# Nanobody mutations against a Bacteroidales DNA-binding protein

The target was a Bacteroidales DNA-binding protein encoded in a cluster with a Type I restriction-modification system.

Target sequence: MERGKISIEHSTSGSFKVMIETAGGTVWLTKNEIARLFDVFVPAVSANLRVIFKNKELFETEVTRYHNEVMYYNLDVVISLAFRMKGGFCRAFREWLREQAKRPIVESRQQPIIIQLGKNTFLS

Starting nanobody (VHH) sequence: QLQLVESGGGLVQAGGSMRLSCAASGSTISGIVGWHRQAPGKQRELVAAILGGETLYDDSVKGRFTISRDNTKNTVYLQMNSLKVEDTAVYYCARYNPSVGGFNYWGQGTQVTVSS

Co-folded model of the target and the binder:
């Protein structure tokens, strides 16, 4: 199962770096991996997942995969969670998405995107 | 395959209201969906986006426009109130793709013309 990769790093300079490598147009993360991504506790992830699905913000069958006794959540879930939880990593991810969503459309590149928030740039 | 079709545009007097629809087919509408507009001689700009359980608005439309999603109808709406002549543009619905760093599924657009 190709899962892609996503990470958020916080440098000592105060900037954040968001890195995404998709597989099939998305990523697949466990609850533990989402909690680590956003620097939050797993119970906060679980509680917000229940709200997301109860409110039908996303349909669970479309955004989850069950594989080898482990539940995986796709990028749509990761985005929704970022907008529901507090913390510097969630805020940085929301701000990164807001800036990306404002960019004009250019031709498709089909390449991983490495974007630096703040002053510093990192290579993956 | 996800396809998006805009509808609901037309001619409206300043101060009036209009609702645009973005109907999805081929897949369930999910993720980040945005309404953009392009006036003659201007760059295409994001007007509003719905992101999971949150919404974002350009400052020029905040308080006047409302984006919403109805998952049972597989549709995203843009309710436009207190319309101004400056809102005249072609309105596009699109889905954000983080892999390319932008919106890359576009509809054909719907013309909104606000007359004084």
């Amino acid at each position: 199962m190709e899962r892609g990769k996503i990470s958020i790093e916080h440098s000592t300079s105060g900037s954040f770096k968001v890195m995404i490598e998709t597989a099939g147009g998305t990523v697949w993360l466990t609850k533990n991996e989402i909690a680590r991504l956003f620097d939050v506790f797993v119970p906060a992830v679980s509680a917000n997942l229940r709200v997301i699905f109860k409110n039908k913000e996303l349909f669970e069958t479309e955004v989850t995969r069950y594989h080898n006794e482990v539940m995986y959540y796709n990028l749509d879930v990761v985005i929704s969670l970022a907008f529901r939880m507090k913390g510097g990593f969630c805020r940085a991810f929301r701000e990164w998405l807001r800036e990306q969503a404002k960019r004009p459309i250019v031709e498709s590149r089909q390449q991983p995107i490495i974007i630096q928030l703040g002053k510093n740039t990192f290579l993956s | 395959q996800l396809q998006l079709v805009e509808s609901g545009g037309g001619l409206v007097q300043a101060g009036g209201s209009m609702r645009l629809s973005c109907a999805a087919s081929g897949s369930t509408i999910s993720g980040i969906v945005g309404w953009h507009r392009q006036a003659p001689g201007k760059q295409r700009e994001l007007v509003a986006a719905i992101l999971g359980g949150e919404t974002l608005y350009d400052d020029s439309v905040k308080g006047r426009f409302t984006i919403s999603r109805d998952n049972t109808k597989n549709t995203v709406y843009l309710q436009m109130n207190s319309l101004k002549v400056e809102d005249t543009a072609v309105y596009y619905c699109a889905r954000y793709n983080p892999s390319v760093g932008g919106f890359n599924y576009w509809g054909q657009g719907t013309q909104v013309t606000v007359s004084s």

The site was largely helical. Target Asp76 formed a hydrogen bond with binder Ser30 and a salt bridge with binder Arg95, while target Leu75, Ile79, Phe83, Leu97, Ala101 and Ile105 offered nonpolar surface. Numbering is sequential along each chain and follows no antibody scheme.

All structures and binding outcomes here were predictions, with no affinity measurements behind them. Each variant was made from, and compared with, the best design so far, called the reference.

## Leu56→Asp

Leu56→Asp in CDR2 was predicted to weaken binding. The leucine had only grazed target Arg98. Although aspartate could in principle pair with arginine, the variant could not be placed reliably on the target, leaving the cause unclear.

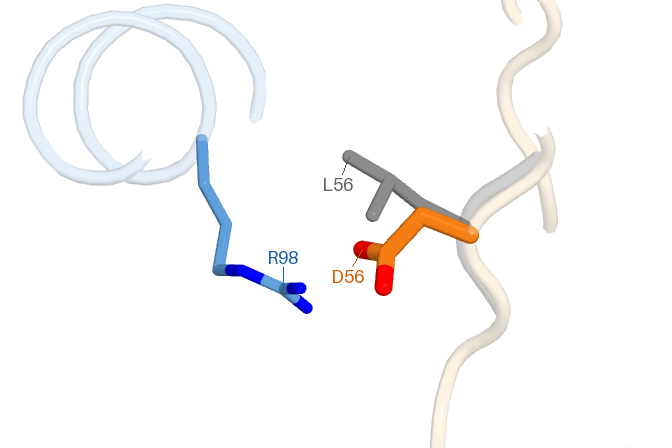
Leu56→Asp overlaid on the earlier pose near target Arg98, with the old side chain gray, the new one orange and target residues blue. Throughout, dashed lines are the polar contacts of just the one model drawn; the text follows the consensus of the predictions, so the two can differ.

## Tyr96→Ile

In CDR3, Tyr96→Ile was expected to help, and this variant became the reference. Tyrosine had rested against target Gln100 and Ala101, whereas isoleucine only brushed Ala101. The pose shifted and binder Ser30 gained packing against target Asp76, so the smaller side chain may have let the nanobody seat better.

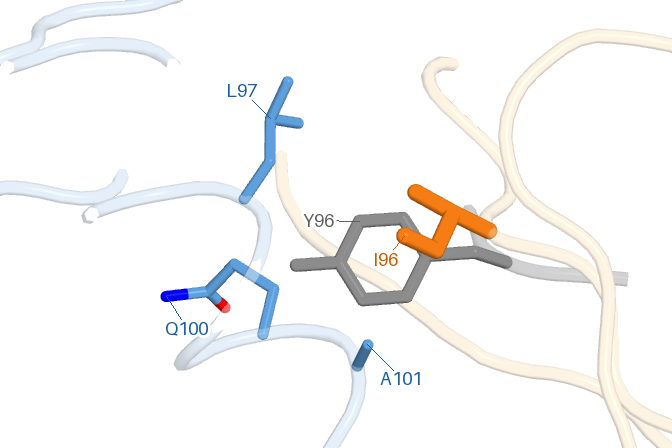
Tyr96→Ile with target Leu97, Gln100 and Ala101.

## Asn104→Gly

The CDR3 mutation Asn104→Gly was predicted to diminish binding. Light contacts with target Val106 and Ser108 vanished, the pose moved, and binder Ser30 lost its packing against target Asp76. Glycine may have made the loop too flexible.

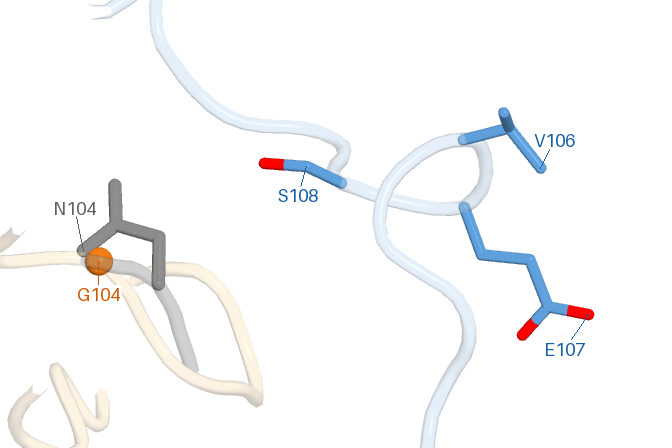
Asn104→Gly with target Val106, Glu107 and Ser108.

## Pro98→Thr

Pro98→Thr, also in CDR3, was expected to hurt. Threonine kept the contact with target Leu75 and added a backbone-to-backbone hydrogen bond with target Thr26, but binder Ser30 no longer packed against target Asp76. Proline's rigidity was perhaps worth more than the new bond.

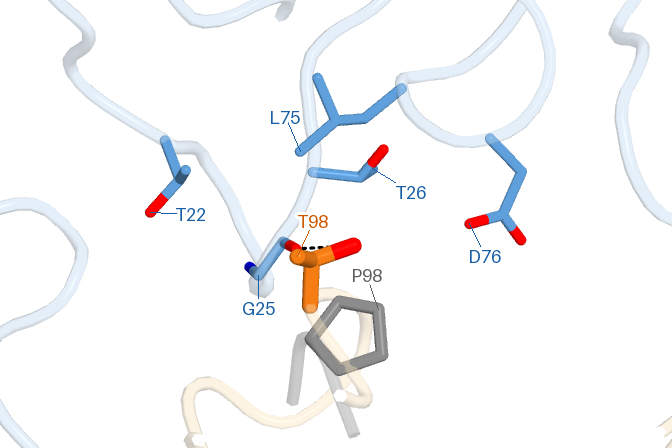
Pro98→Thr with target Thr26, Leu75 and Asp76.

## Thr28→Ala, Leu51→Tyr, Val100→Leu

Together, Thr28→Ala (CDR1), Leu51→Tyr (CDR2) and Val100→Leu (CDR3) were predicted to weaken binding greatly. Thr28 had lain against target Phe59, and Leu51 against target Phe83 and Arg98, while Val100 had no stable partner. No dependable pose emerged. Tyrosine may have crowded the Phe83 patch, but its effect was not isolated.

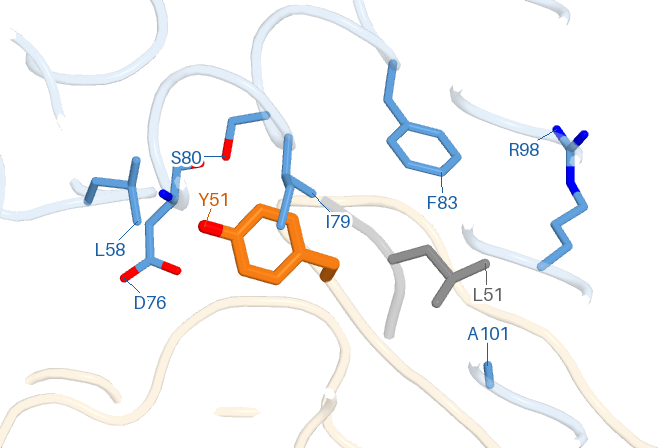
Leu51→Tyr overlaid on the earlier pose, with target Ile79, Phe83 and Arg98.

## Ser30→Ile, Leu56→Lys, Gly101→Ser

A large loss of binding was predicted for Ser30→Ile (CDR1), Leu56→Lys (CDR2) and Gly101→Ser (CDR3). Isoleucine removed the hydroxyl that bonded to target Asp76, and lysine put a positive charge where leucine had met target Arg98. Gly101 had only skimmed target Thr22. Either of the first two changes could have contributed, though the variant's placement was too uncertain to tell.

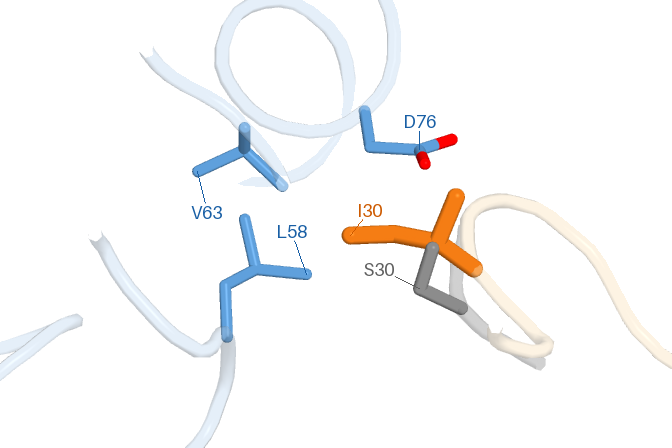
Ser30→Ile overlaid on the earlier pose, with target Leu58, Val63 and Asp76.

## Ser30→Thr, Arg95→Lys, Phe103→Tyr

Ser30→Thr in CDR1, with Arg95→Lys and Phe103→Tyr in CDR3, was predicted to boost binding, and all three were carried forward. Threonine kept the hydrogen bond to target Asp76 and, being a methyl group larger, also reached target Leu58. Lysine preserved the salt bridge to Asp76, while Tyr103 lost phenylalanine's faint contact with target Val106. Binder framework Leu46 gained packing against target Ala101. No single mutation could be credited.

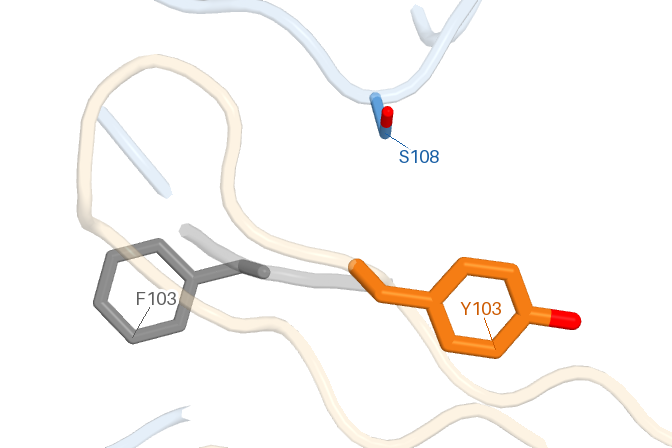
Phe103→Tyr near target Ser108, with the old binder overlaid on the new pose.

## Leu51→Arg, Gly53→Glu, Leu56→Phe, Gly102→Met

Combining Leu51→Arg, Gly53→Glu and Leu56→Phe in CDR2 with Gly102→Met in CDR3 was expected to hurt badly. Leu51 had packed against target Phe83 and Arg98, Gly53 had grazed target Glu57 and Phe83, and Leu56 had met target Lys102. Gly102 had lacked a lasting contact. The new arginine and glutamate may each have faced a like charge, but there was no trustworthy pose to confirm this.

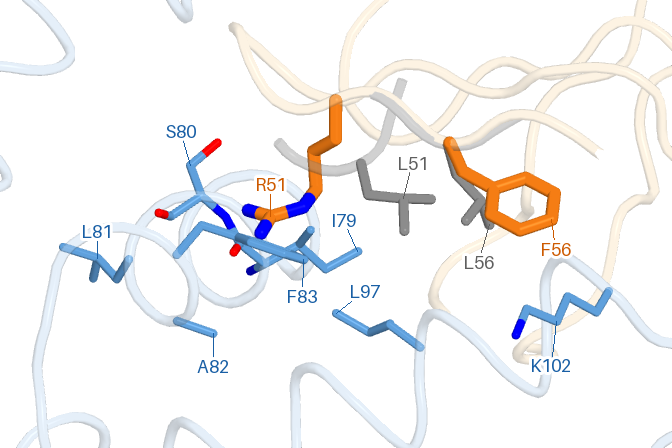
Leu51→Arg and Leu56→Phe overlaid on the earlier pose, with target Phe83, Leu97 and Lys102.

## Ser27→Asp

Ser27→Asp in CDR1 left predicted binding about the same, and the reference stood. A marginal contact with target Glu62 disappeared. Binder Thr28 also lost its hydrogen bond to Glu62 and its packing against target Phe59, suggesting that these contacts were dispensable.

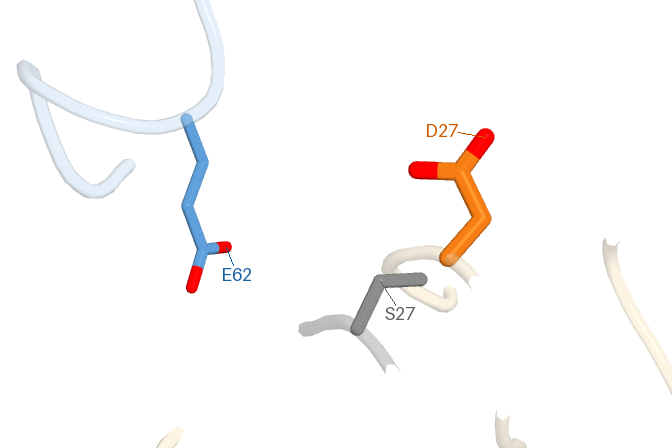
Ser27→Asp with target Glu62.

## Ile32→Leu, Gly102→Thr, Tyr103→Leu

Ile32→Leu in CDR1, with Gly102→Thr and Tyr103→Leu in CDR3, was expected to make little difference and was not kept. In a shifted pose, position 32 lost its packing against target Ile79 and Leu97, while both new CDR3 residues brushed target Glu107 and Ser108. Gains and losses may have cancelled.

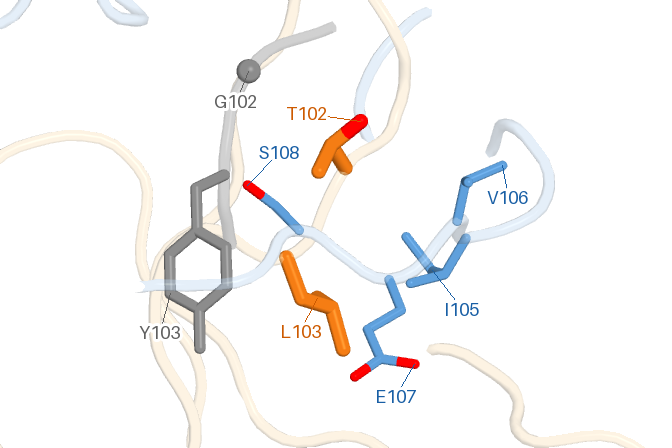
Tyr103→Leu and Gly102→Thr near target Glu107 and Ser108, with the old binder overlaid on the new pose.

## Thr30→Ser, Gly53→Gln, Asn97→Ser, Val100→Leu

Predicted binding held roughly steady with Thr30→Ser (CDR1), Gly53→Gln (CDR2), Asn97→Ser and Val100→Leu (both CDR3), so none was adopted. Gln53 hydrogen-bonded to target Glu57 and leaned on target Arg84, and position 100 exchanged target Gln110 for Ile113. Against that, position 30 lost target Leu58, and position 97 lost its bond to the backbone of target Gly25. The trade appeared about even.

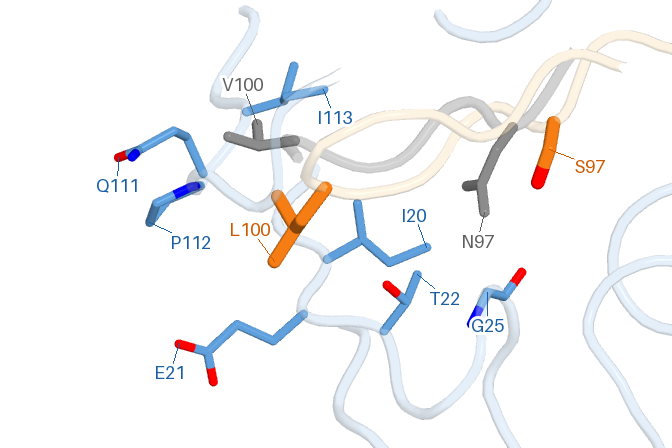
Val100→Leu and Asn97→Ser with target Thr22, Gly25 and Ile113.

## Gly31→Leu

Gly31→Leu in CDR1 was predicted to diminish binding. Where glycine had just touched target Asp76, leucine packed against target Leu58 and Ser80. However, binder Thr30 lost both its Leu58 contact and its hydrogen bond to Asp76, so the added bulk seemed to displace a useful neighbour.

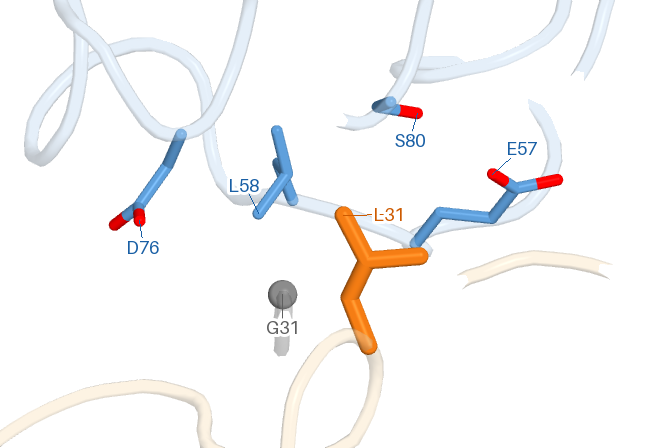
Gly31→Leu near target Leu58, Asp76 and Ser80, with the old binder overlaid on the new pose.

## Ser27→Asp, Leu51→Met, Gly53→Ala, Glu54→Val

Ser27→Asp in CDR1, with Leu51→Met, Gly53→Ala and Glu54→Val in CDR2, was predicted to strengthen binding greatly and gave the new reference. Met51 lay against target Phe83 and Leu97, where leucine had met Phe83 and Arg98. Ala53 replaced glycine's glancing contacts with packing against target Glu57 and Leu58, and its backbone hydrogen-bonded to target Ser80. Val54 stayed on target Phe83 but gave up glutamate's salt bridge to Arg98.

The pose shifted, leaving Asp27 lightly touching target Gly24 and Gly25. The binder's Gly31 backbone and framework Arg69 engaged target Asp76, and framework Asn71 replaced binder Thr28 in bonding to target Glu62. A more nonpolar CDR2 plausibly suited the Phe83 patch, although this variant did not separate the four effects.

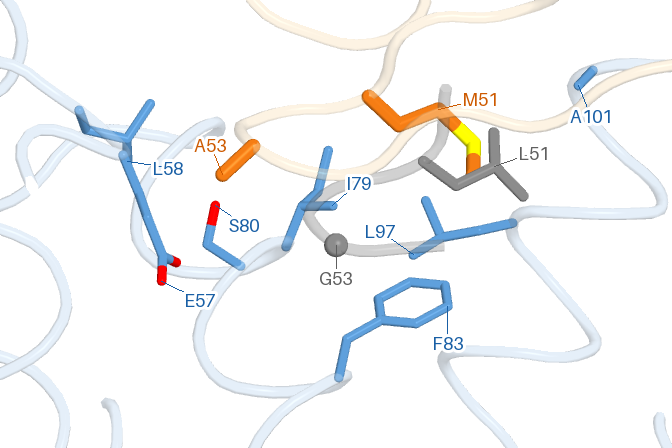
Leu51→Met and Gly53→Ala with target Glu57, Leu58, Ser80, Phe83 and Leu97.

## Leu56→Tyr

In CDR2, Leu56→Tyr was expected to hurt. Packing against target Arg98 gave way to a slight touch on target Lys102, and binder Met51 came off target Phe83. The ring may have fitted poorly enough to disturb the rest of the loop.

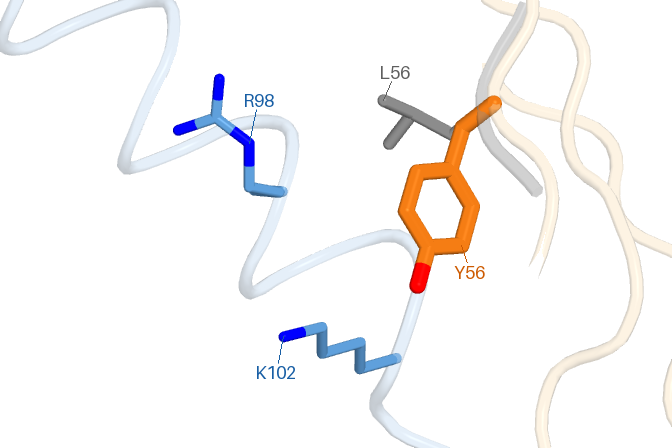
Leu56→Tyr with target Arg98 and Lys102.

## Thr30→Leu

Thr30→Leu in CDR1 was predicted to diminish binding sharply. Both side chains packed against target Asp76, and binder Asn71 lost its packing against target Glu62. These contacts hardly explained so large a drop, though a bigger, wholly nonpolar group may have been unwelcome beside a carboxylate.

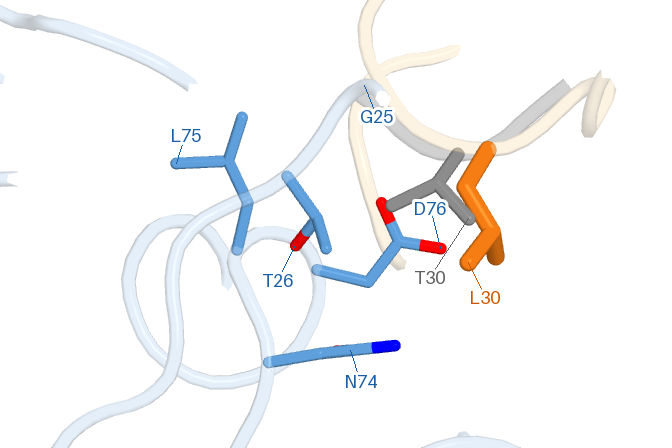
Thr30→Leu with target Asn74, Leu75 and Asp76.

## Gly31→Trp, Ala49→Ile, Gly101→Glu, Gly102→Tyr

Much weaker binding was predicted for Gly31→Trp (CDR1), Ala49→Ile (CDR2), Gly101→Glu and Gly102→Tyr (both CDR3). In a shifted pose, position 31 traded its backbone bond to target Asp76 for contacts with target Gly25 and Leu75. Ile49 pressed closer to target Ala101, Glu101 found no steady partner, and Tyr102 grazed target Ser124. Binder Asn71 and Pro98 lost packing against target Glu62 and Thr22, respectively. Replacing three glycines may have distorted the loops.

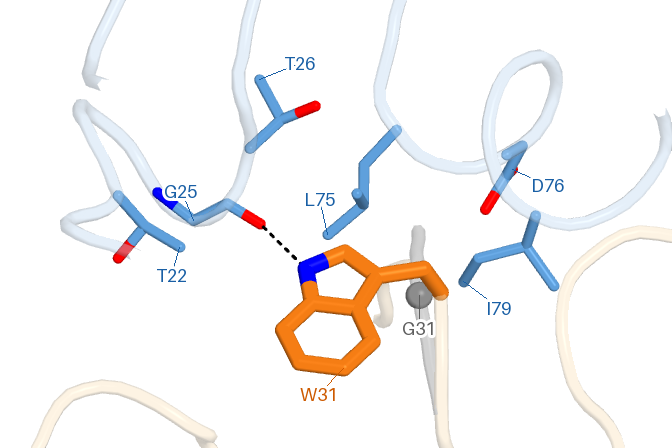
Gly31→Trp with target Gly25, Leu75 and Asp76.

## Asp27→Ser

The CDR1 reversion Asp27→Ser was predicted to weaken binding. Aspartate had skimmed target Gly24 and Gly25, and serine skimmed only Gly24, while binder Val100 gained a backbone bond with target Ile20. The contacts offered little explanation. Since Ser27→Asp alone had been neutral earlier, aspartate's value apparently depended on the accompanying mutations or pose.

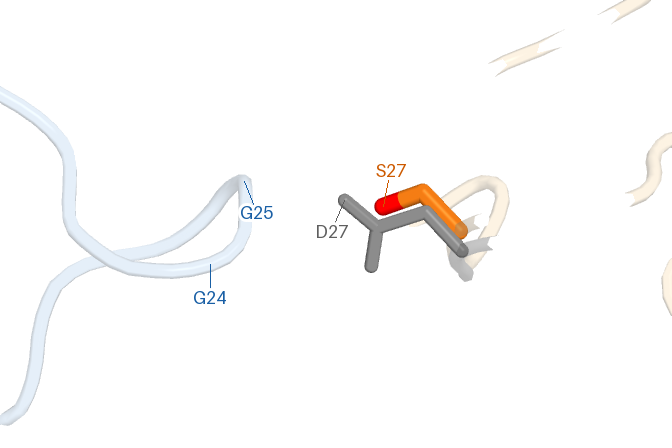
Asp27→Ser with target Gly24 and Gly25.

## Gly101→Tyr

Gly101→Tyr in CDR3 was expected to hurt. Glycine had lightly touched target Arg109, whereas tyrosine made no lasting contact. The loop may have needed glycine's small size or backbone freedom.

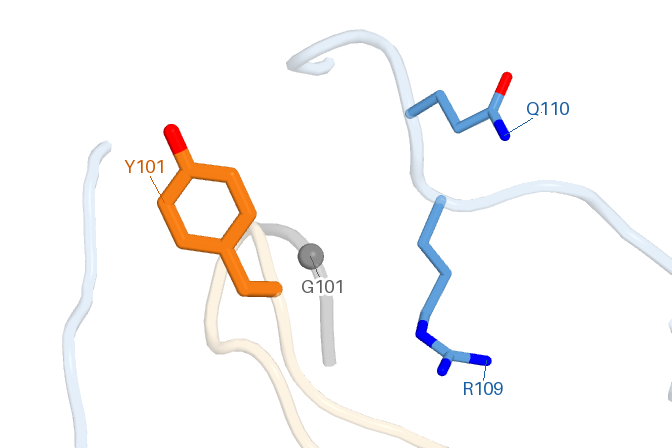
Gly101→Tyr with target Arg109 and Gln110.

## The resulting design

The best design carried Ser27→Asp, Ser30→Thr, Leu51→Met, Gly53→Ala, Glu54→Val, Arg95→Lys, Tyr96→Ile and Phe103→Tyr. It was predicted to bind far better than the start, with a confidently modelled interface.

Final sequence: QLQLVESGGGLVQAGGSMRLSCAASGDTITGIVGWHRQAPGKQRELVAAIMGAVTLYDDSVKGRFTISRDNTKNTVYLQMNSLKVEDTAVYYCAKINPSVGGYNYWGQGTQVTVSS

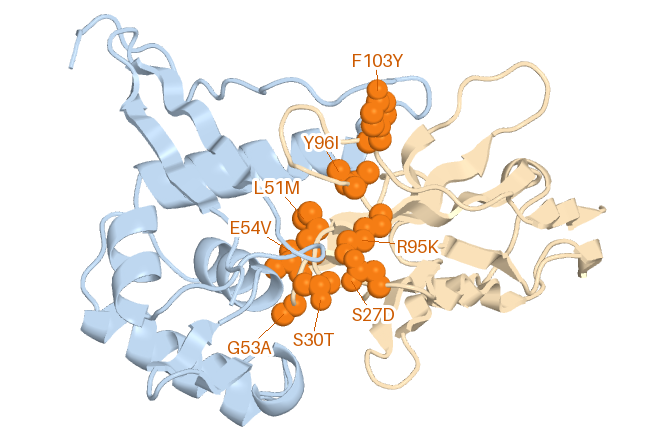
The final complex, with the target pale blue, the binder pale orange and side chains that differ from the start as orange spheres.

## What the predictions favored

Around target Asp76, the predictions favored a small hydroxyl-bearing residue at binder position 30 and glycine at 31, with a salt bridge from binder Arg69. Around target Phe83, Leu97 and Leu58, they favored modest nonpolar side chains: binder Met51, Ala53 and Val54, which were introduced together. In that setting, aspartate was preferred to serine at binder position 27.

Binder Leu56 against target Arg98 and binder Asn71 against target Glu62 extended the interface. In CDR3, isoleucine was preferred to tyrosine at 96, and Pro98, Gly101 and Asn104 each fared better than the single substitution tried.

The predictions argued against bulk at binder positions 30, 31 and 101, and against charged or aromatic residues at 56. Arginine and tyrosine at 51 were also suspect, but like lysine and phenylalanine at 56, they appeared only in combinations. New contacts tended not to pay when they disturbed the fit around target Asp76.